# Side-chain swaps in a minibinder against a Microterricola CMD domain protein

The target was the CMD domain protein from Microterricola.

Target sequence: MTDVIDAISGLDTAQSAALRGHRPDVVSSAQASYDALLPQSLDADPVPGFELPTRLLVAARSARLEHAPAALAHYAERLSAHAGHPALLAVVESGPDRGAGLLASRRERAILRHVELLVARPAATTASDLDALTAAGLTAAEIVVLSQIVSFVSFQVRIAHGLTVLKGTL

Starting minibinder sequence: MKINKEKYERFLKILFYGYDFLEEDIKKYKKDFSKEEIEDFKDGLEDSKFIAKFLKKASKFAGLDTEIIEKILKKIDKIIEKL

All structures and effects on binding described here were computed, and none was measured experimentally.

## Round 1: D25L

D25L, in the binder's first helix, gave a predicted gain. Asp25 had formed a salt bridge with target Arg23, whereas Leu25 lay against target Leu163 and Leu166. Binder Asp20 took over the salt bridge, and binder Phe21 added contacts with target Arg20 and Ile159. The swap probably helped by covering a hydrophobic patch while the arginine kept a partner. This design became the current lead.

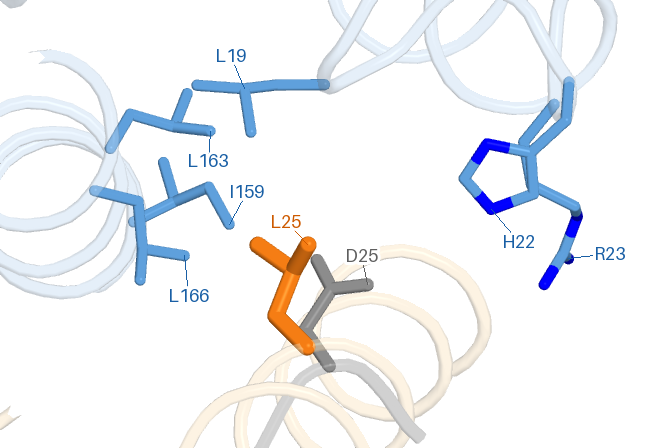
D25L, with the old side chain in gray, the new one in orange and target residues, including Arg23, Leu163 and Leu166, in blue. Each close-up shows one of several predicted models, with close polar atoms joined by dashes; the text counts only contacts that most of the models share.

## Round 2: A58L

A58L, in the second helix, produced a large predicted loss. Leu58 kept the alanine's contacts with target Ile143 and Val144 and reached Leu130, but binder Phe54 lost target Ile143, and more distant contacts slipped too. The larger side chain may have wedged apart a closely fitting region. Ala58 was retained.

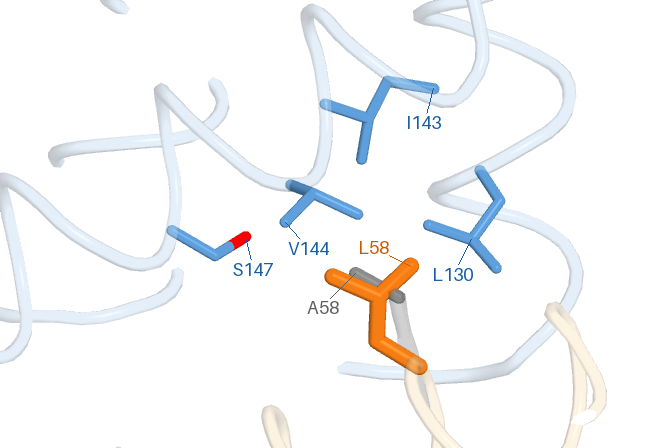
A58L beside target Leu130, Ile143, Val144 and Ser147.

## Round 3: F50Y

With F50Y, in the second helix, the modelled interaction was essentially unchanged. Tyr50 stayed on target Pro122 and extended to Ala123, while binder Phe54 lost contact with target Ile143 and Ser147. These shifts may have offset each other, and the swap was not kept.

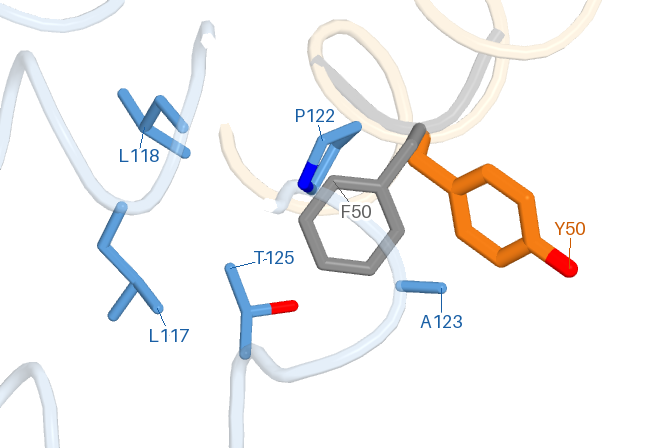
F50Y near target Leu118, Pro122 and Ala123.

## Round 4: Y17F

Y17F, in the first helix, was computed to be neutral. Tyr17 had only grazed target Val26, and Phe17 made similarly faint contact with target Arg23 and Val26. The hydroxyl apparently contributed little at this peripheral site, and the current lead stood.

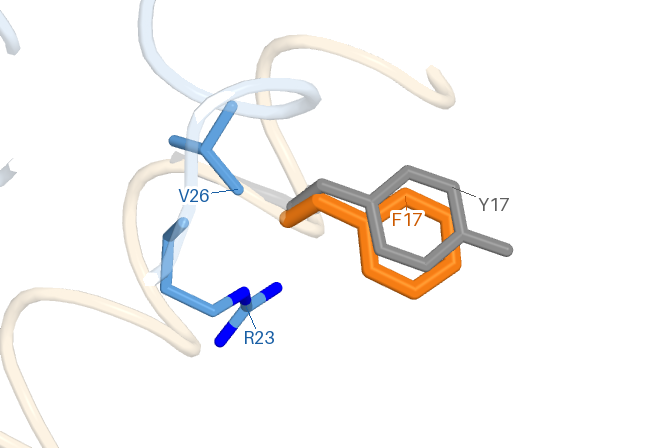
Y17F with target Arg23 and Val26.

## Round 5: I14A/F54W/K57R

The modelled interaction became stronger with I14A/F54W/K57R. In the first helix, Ala14 kept target Ser29 but gave up Ser33. In the second, Trp54 retained the phenylalanine's packing against target His114, Leu118 and Leu130, traded Ile143 for Thr125 and Asp129, and formed hydrogen bonds with His114 and Ser147. Arg57 lost the lysine's hydrogen bond to the backbone of target Thr126 and lay along Thr126, Ala127 and Leu130.

Tryptophan offers a broader ring and a hydrogen-bond donor, but the gain could not be assigned to any single swap. All three were carried into the current lead.

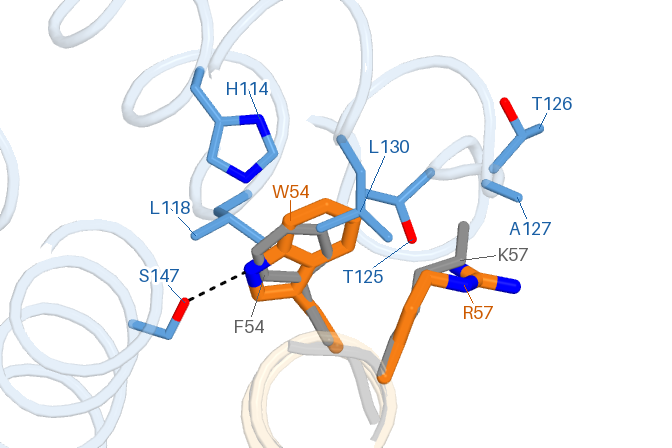
F54W and K57R among target His114, Leu118, Thr126, Leu130 and Ser147.

## Round 6: D32K/F33L/W54F

D32K/F33L/W54F brought neither a predicted gain nor a loss. At the end of the first helix, Lys32 added target Val165 to the existing Thr169 contact. In the following loop, Leu33 kept target Val165 but lost Gly162 and Leu166. Returning binder position 54 to phenylalanine removed the hydrogen bonds to target His114 and Ser147, suggesting that they were dispensable or that the other swaps compensated. None of the swaps was adopted.

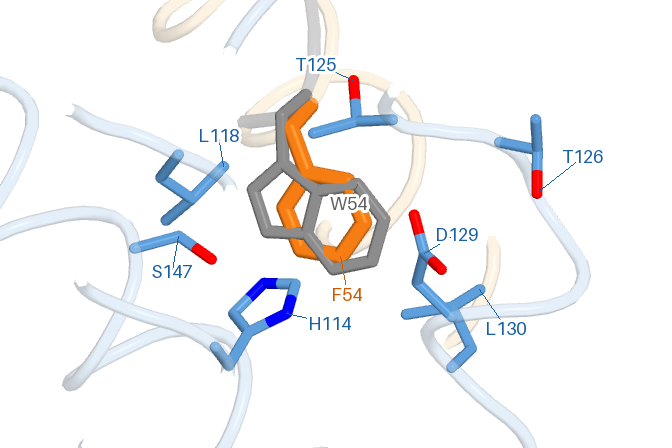
W54F beside target His114, Leu118, Leu130 and Ser147.

## Round 7: A14V/D32I/E37N

The A14V/D32I/E37N variant was expected to bind about as well as the current lead. Val14 reached beyond target Ser29 to Ala30 and Ser33, and Ile32 added target Leu166. In the second helix, Asn37 only brushed target Val165, against which Glu37 had packed. The extra hydrophobic contact brought no net benefit in this combination, which was set aside.

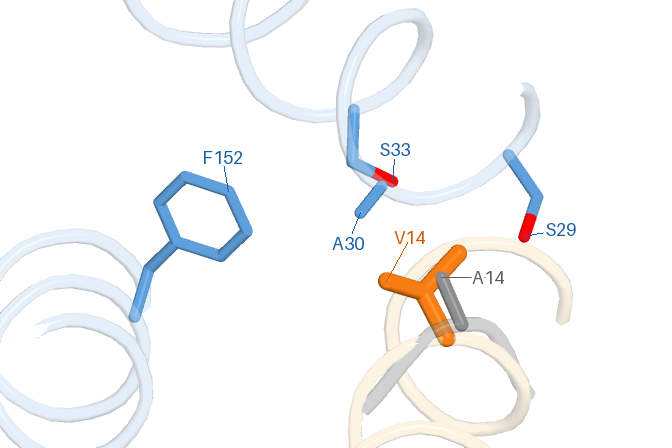
A14V facing target Ser29, Ala30, Ser33 and Phe152.

## Round 8: D20E

D20E, in the first helix, left predicted binding much as it was. Glu20 formed a salt bridge with target Arg23 just as Asp20 had, so the pairing appeared to tolerate either side-chain length. The current lead kept Asp20.

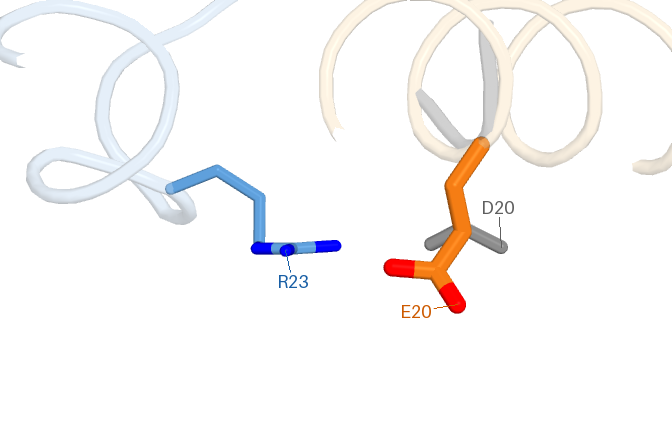
D20E next to target Arg23.

## Round 9: D32E

D32E made no appreciable difference to the modelled interaction. The longer Glu32 preserved the charge and the contact with target Thr169, and also touched Leu166. Binder Leu25, Tyr29 and Phe33 already covered that leucine, which may explain why further contact added little. The swap was dropped.

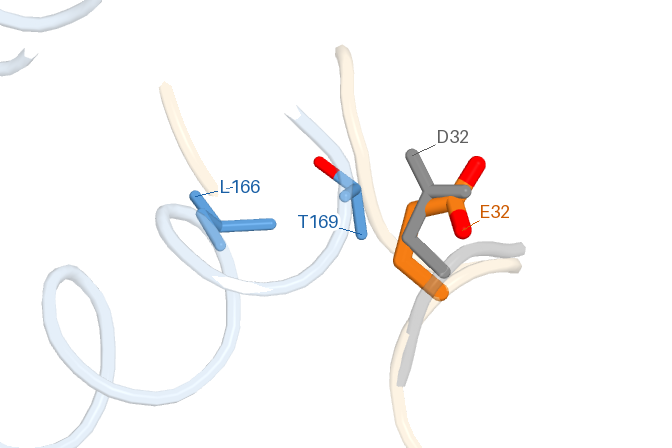
D32E alongside target Leu166 and Thr169.

## Round 10: Y17W/F33M/R57Y

Together, Y17W/F33M/R57Y were computed to have little effect. Trp17 remained at the fringe of target Arg23 and Val26 despite its size. Met33 held no stable contact where Phe33 had covered target Gly162, Val165 and Leu166, and Tyr57 kept target Ala127 and Leu130 but lost Thr126. New contacts elsewhere, including binder Leu22 with target Arg158, may have made up the difference. The current lead was unchanged.

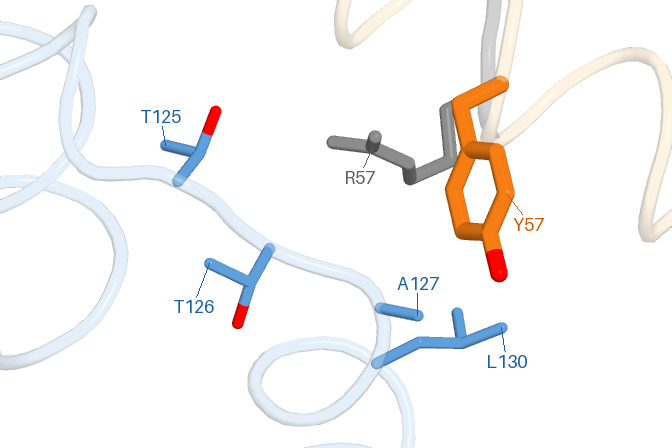
R57Y near target Thr126, Ala127 and Leu130.

## Round 11: L22F

L22F, in the first helix, was predicted to be neutral. Phe22 rested on target Ile159 as Leu22 had, while binder Leu45 lost contact with target Arg158. Either hydrophobic side chain seemed adequate, as the ring found no additional partner. Leu22 stayed.

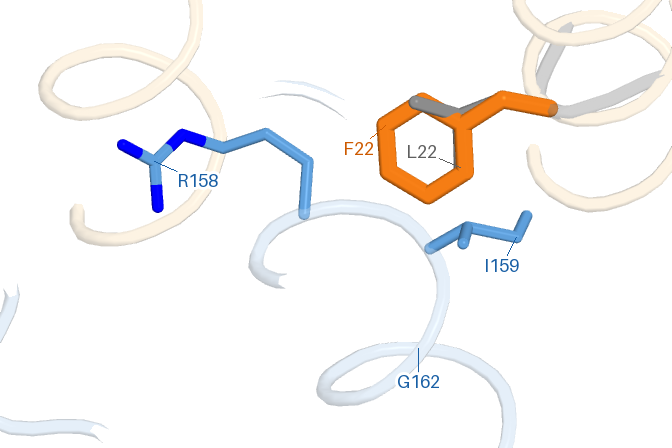
L22F with target Arg158, Ile159 and Gly162.

## Round 12: F21Q

After F21Q, in the first helix, the modelled interaction was about as strong as before. Phe21 had touched target Arg20, Arg23, Val26 and Ile159, whereas Gln21 kept only Val26. Binder Tyr17, Glu24 and Tyr29 picked up nearby contacts, but these did not clearly explain why losing the ring cost so little. The swap was not carried forward.

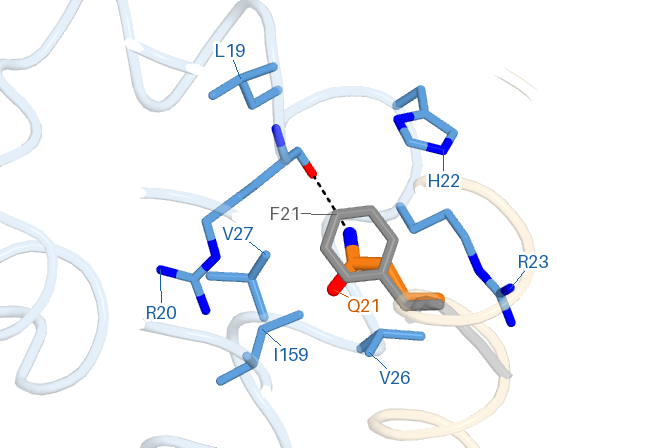
F21Q among target Arg20, Arg23, Val26 and Ile159.

## Round 13: K7S/E24D/A62Q

K7S/E24D/A62Q matched the current lead in predicted binding. In the first helix, neither Lys7 nor Ser7 engaged the target steadily, and Asp24 kept the salt bridge to target Arg23 but lost the glutamate's hydrogen bond and packing with His22. At the end of the second helix, Gln62 extended from target Ala140 to Ala141 and Val144 and hydrogen-bonded to the Ala141 backbone. A gain at one site may have balanced a loss at the other, and the swaps were not retained.

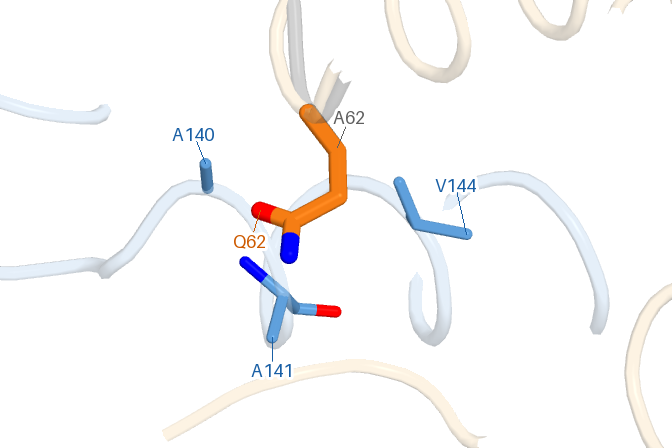
A62Q beside target Ala140, Ala141 and Val144.

## Round 14: F21Y/L55S/A62W

F21Y/L55S/A62W was computed to be unfavorable. Tyr21 preserved the ring contacts and added a hydrogen bond to the backbone of target Leu19. In the second helix, Leu55 had packed against target Ser147 and Gln148, but Ser55 scarcely reached the surface. Trp62 spread from target Ala140 onto Leu130, Ile143 and Val144, and binder Trp54 lost its hydrogen bonds.

A gap left by the small, polar serine or crowding by the new tryptophan could account for the loss, though neither swap was tested alone. The current lead remained in place.

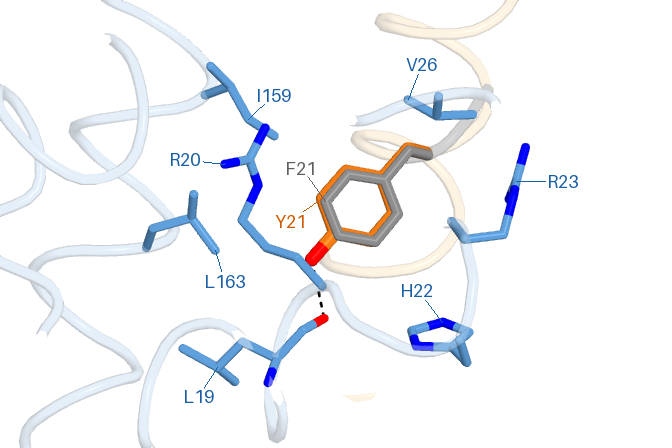
F21Y surrounded by target Leu19, Arg20, Arg23, Val26 and Ile159.

## Round 15: Y29N/F41L/W54F

Predicted binding held steady with Y29N/F41L/W54F. In the first helix, Asn29 maintained the tyrosine's contact with target Leu166. In the second, Leu41 kept target His161 and exchanged Gly162 for Arg158. Phe54 again lacked the tryptophan's hydrogen bonds but still covered target His114, Leu118 and Leu130, which suggested, as in round 6, that aromatic packing could suffice there. The variant was not adopted.

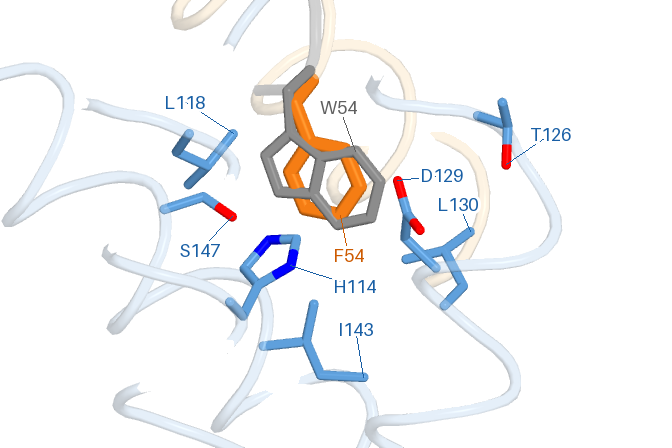
W54F with target His114, Leu118, Leu130, Ile143 and Ser147.

## Round 16: I3Y/L22Y/L55M

The I3Y/L22Y/L55M design was expected to be neither a stronger nor a weaker binder. In the N-terminal loop, Tyr3 kept target Ala141 and Val144, added Val47 and Val145, and hydrogen-bonded to Gln148. Tyr22 added target Arg158, and Met55 kept the leucine's contacts while reaching target Ser151. Binder Trp54 lost its hydrogen bond to target Ser147, although the contacts did not fully explain why the broader packing yielded nothing. The current lead stood.

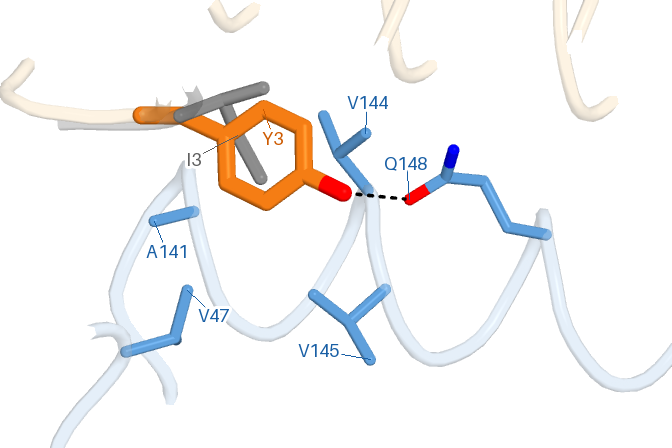
I3Y near target Val47, Ala141, Val144, Val145 and Gln148.

## Round 17: A14V/F41W/S48T

A14V/F41W/S48T produced no clear change in the modelled interaction. Val14 again added target Ala30 and Ser33. Trp41 stayed on target His161 and Gly162 and formed a hydrogen bond to the Arg158 backbone. Thr48, in the second helix, preserved the serine's hydrogen bonds with target Ser154 and Arg158, consistent with their shared hydroxyl group. The added bulk seemed to be tolerated, but the swaps were not kept.

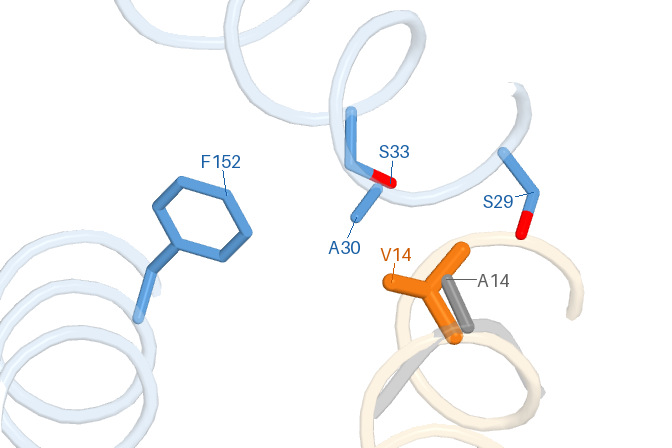
A14V beside target Ser29, Ala30, Ser33 and Phe152.

## Round 18: E37D/F41L/K82I

E37D/F41L/K82I was computed to be roughly neutral. Asp37 kept target Val165 and gained a hydrogen bond to His161, while the smaller Leu41 retained target His161 but lost Gly162, possibly an even trade. Binder position 82, in the third helix, had no lasting target contact as either lysine or isoleucine. These swaps were left out.

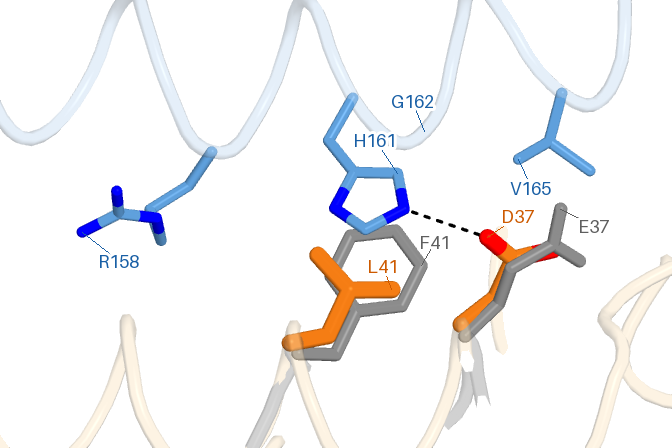
F41L and E37D with target Arg158, His161, Gly162 and Val165.

## The final design and what the target favors

The best design overall came from round 5 and carried I14A/D25L/F54W/K57R. It was expected to be a stronger binder than the starting design, and its interface was modelled with confidence.

Final sequence: MKINKEKYERFLKALFYGYDFLEELIKKYKKDFSKEEIEDFKDGLEDSKFIAKWLKRASKFAGLDTEIIEKILKKIDKIIEKL

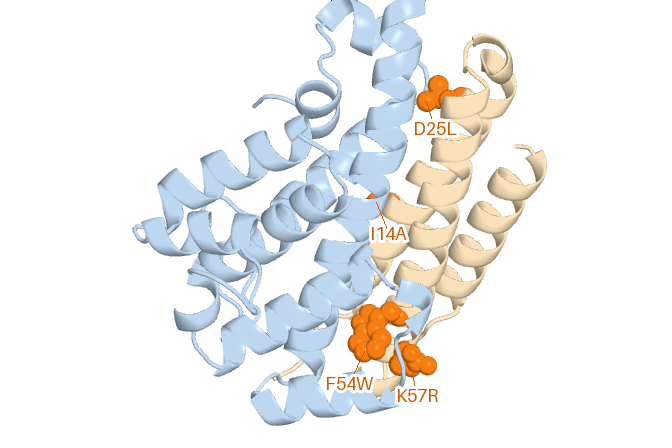
The final complex, with the target in pale blue, the binder in pale orange and side chains that differ from the start as orange spheres.

The predictions favored a largely hydrophobic face on the binder's first two helices. The clearest preference was for leucine over aspartate at binder position 25, against target Leu163 and Leu166, with acidic residues at binder positions 20 and 24 available to pair with target Arg23. Binder Ala14, Trp54 and Arg57 were favored as a set. Position 54 consistently placed an aromatic ring on target His114, Leu118 and Leu130, and phenylalanine served comparably there alongside other swaps.

Binder positions 22 and 41 accepted aliphatic or aromatic side chains, and either serine or threonine at 48 maintained the hydrogen bonds to target Ser154 and Arg158. Binder Phe11, Leu15, Tyr19, Ile51 and Phe61 also lined the interface, but were never varied.

The predictions argued most strongly against enlarging binder Ala58 to leucine, opposite target Ile143 and Val144. Less certainly, they discouraged combining a small polar residue at binder position 55 with a bulky ring at 62, whereas methionine at 55 and glutamine at 62 were each tolerated in other combinations. Elsewhere, added contacts or hydrogen bonds generally did not bring a predicted gain.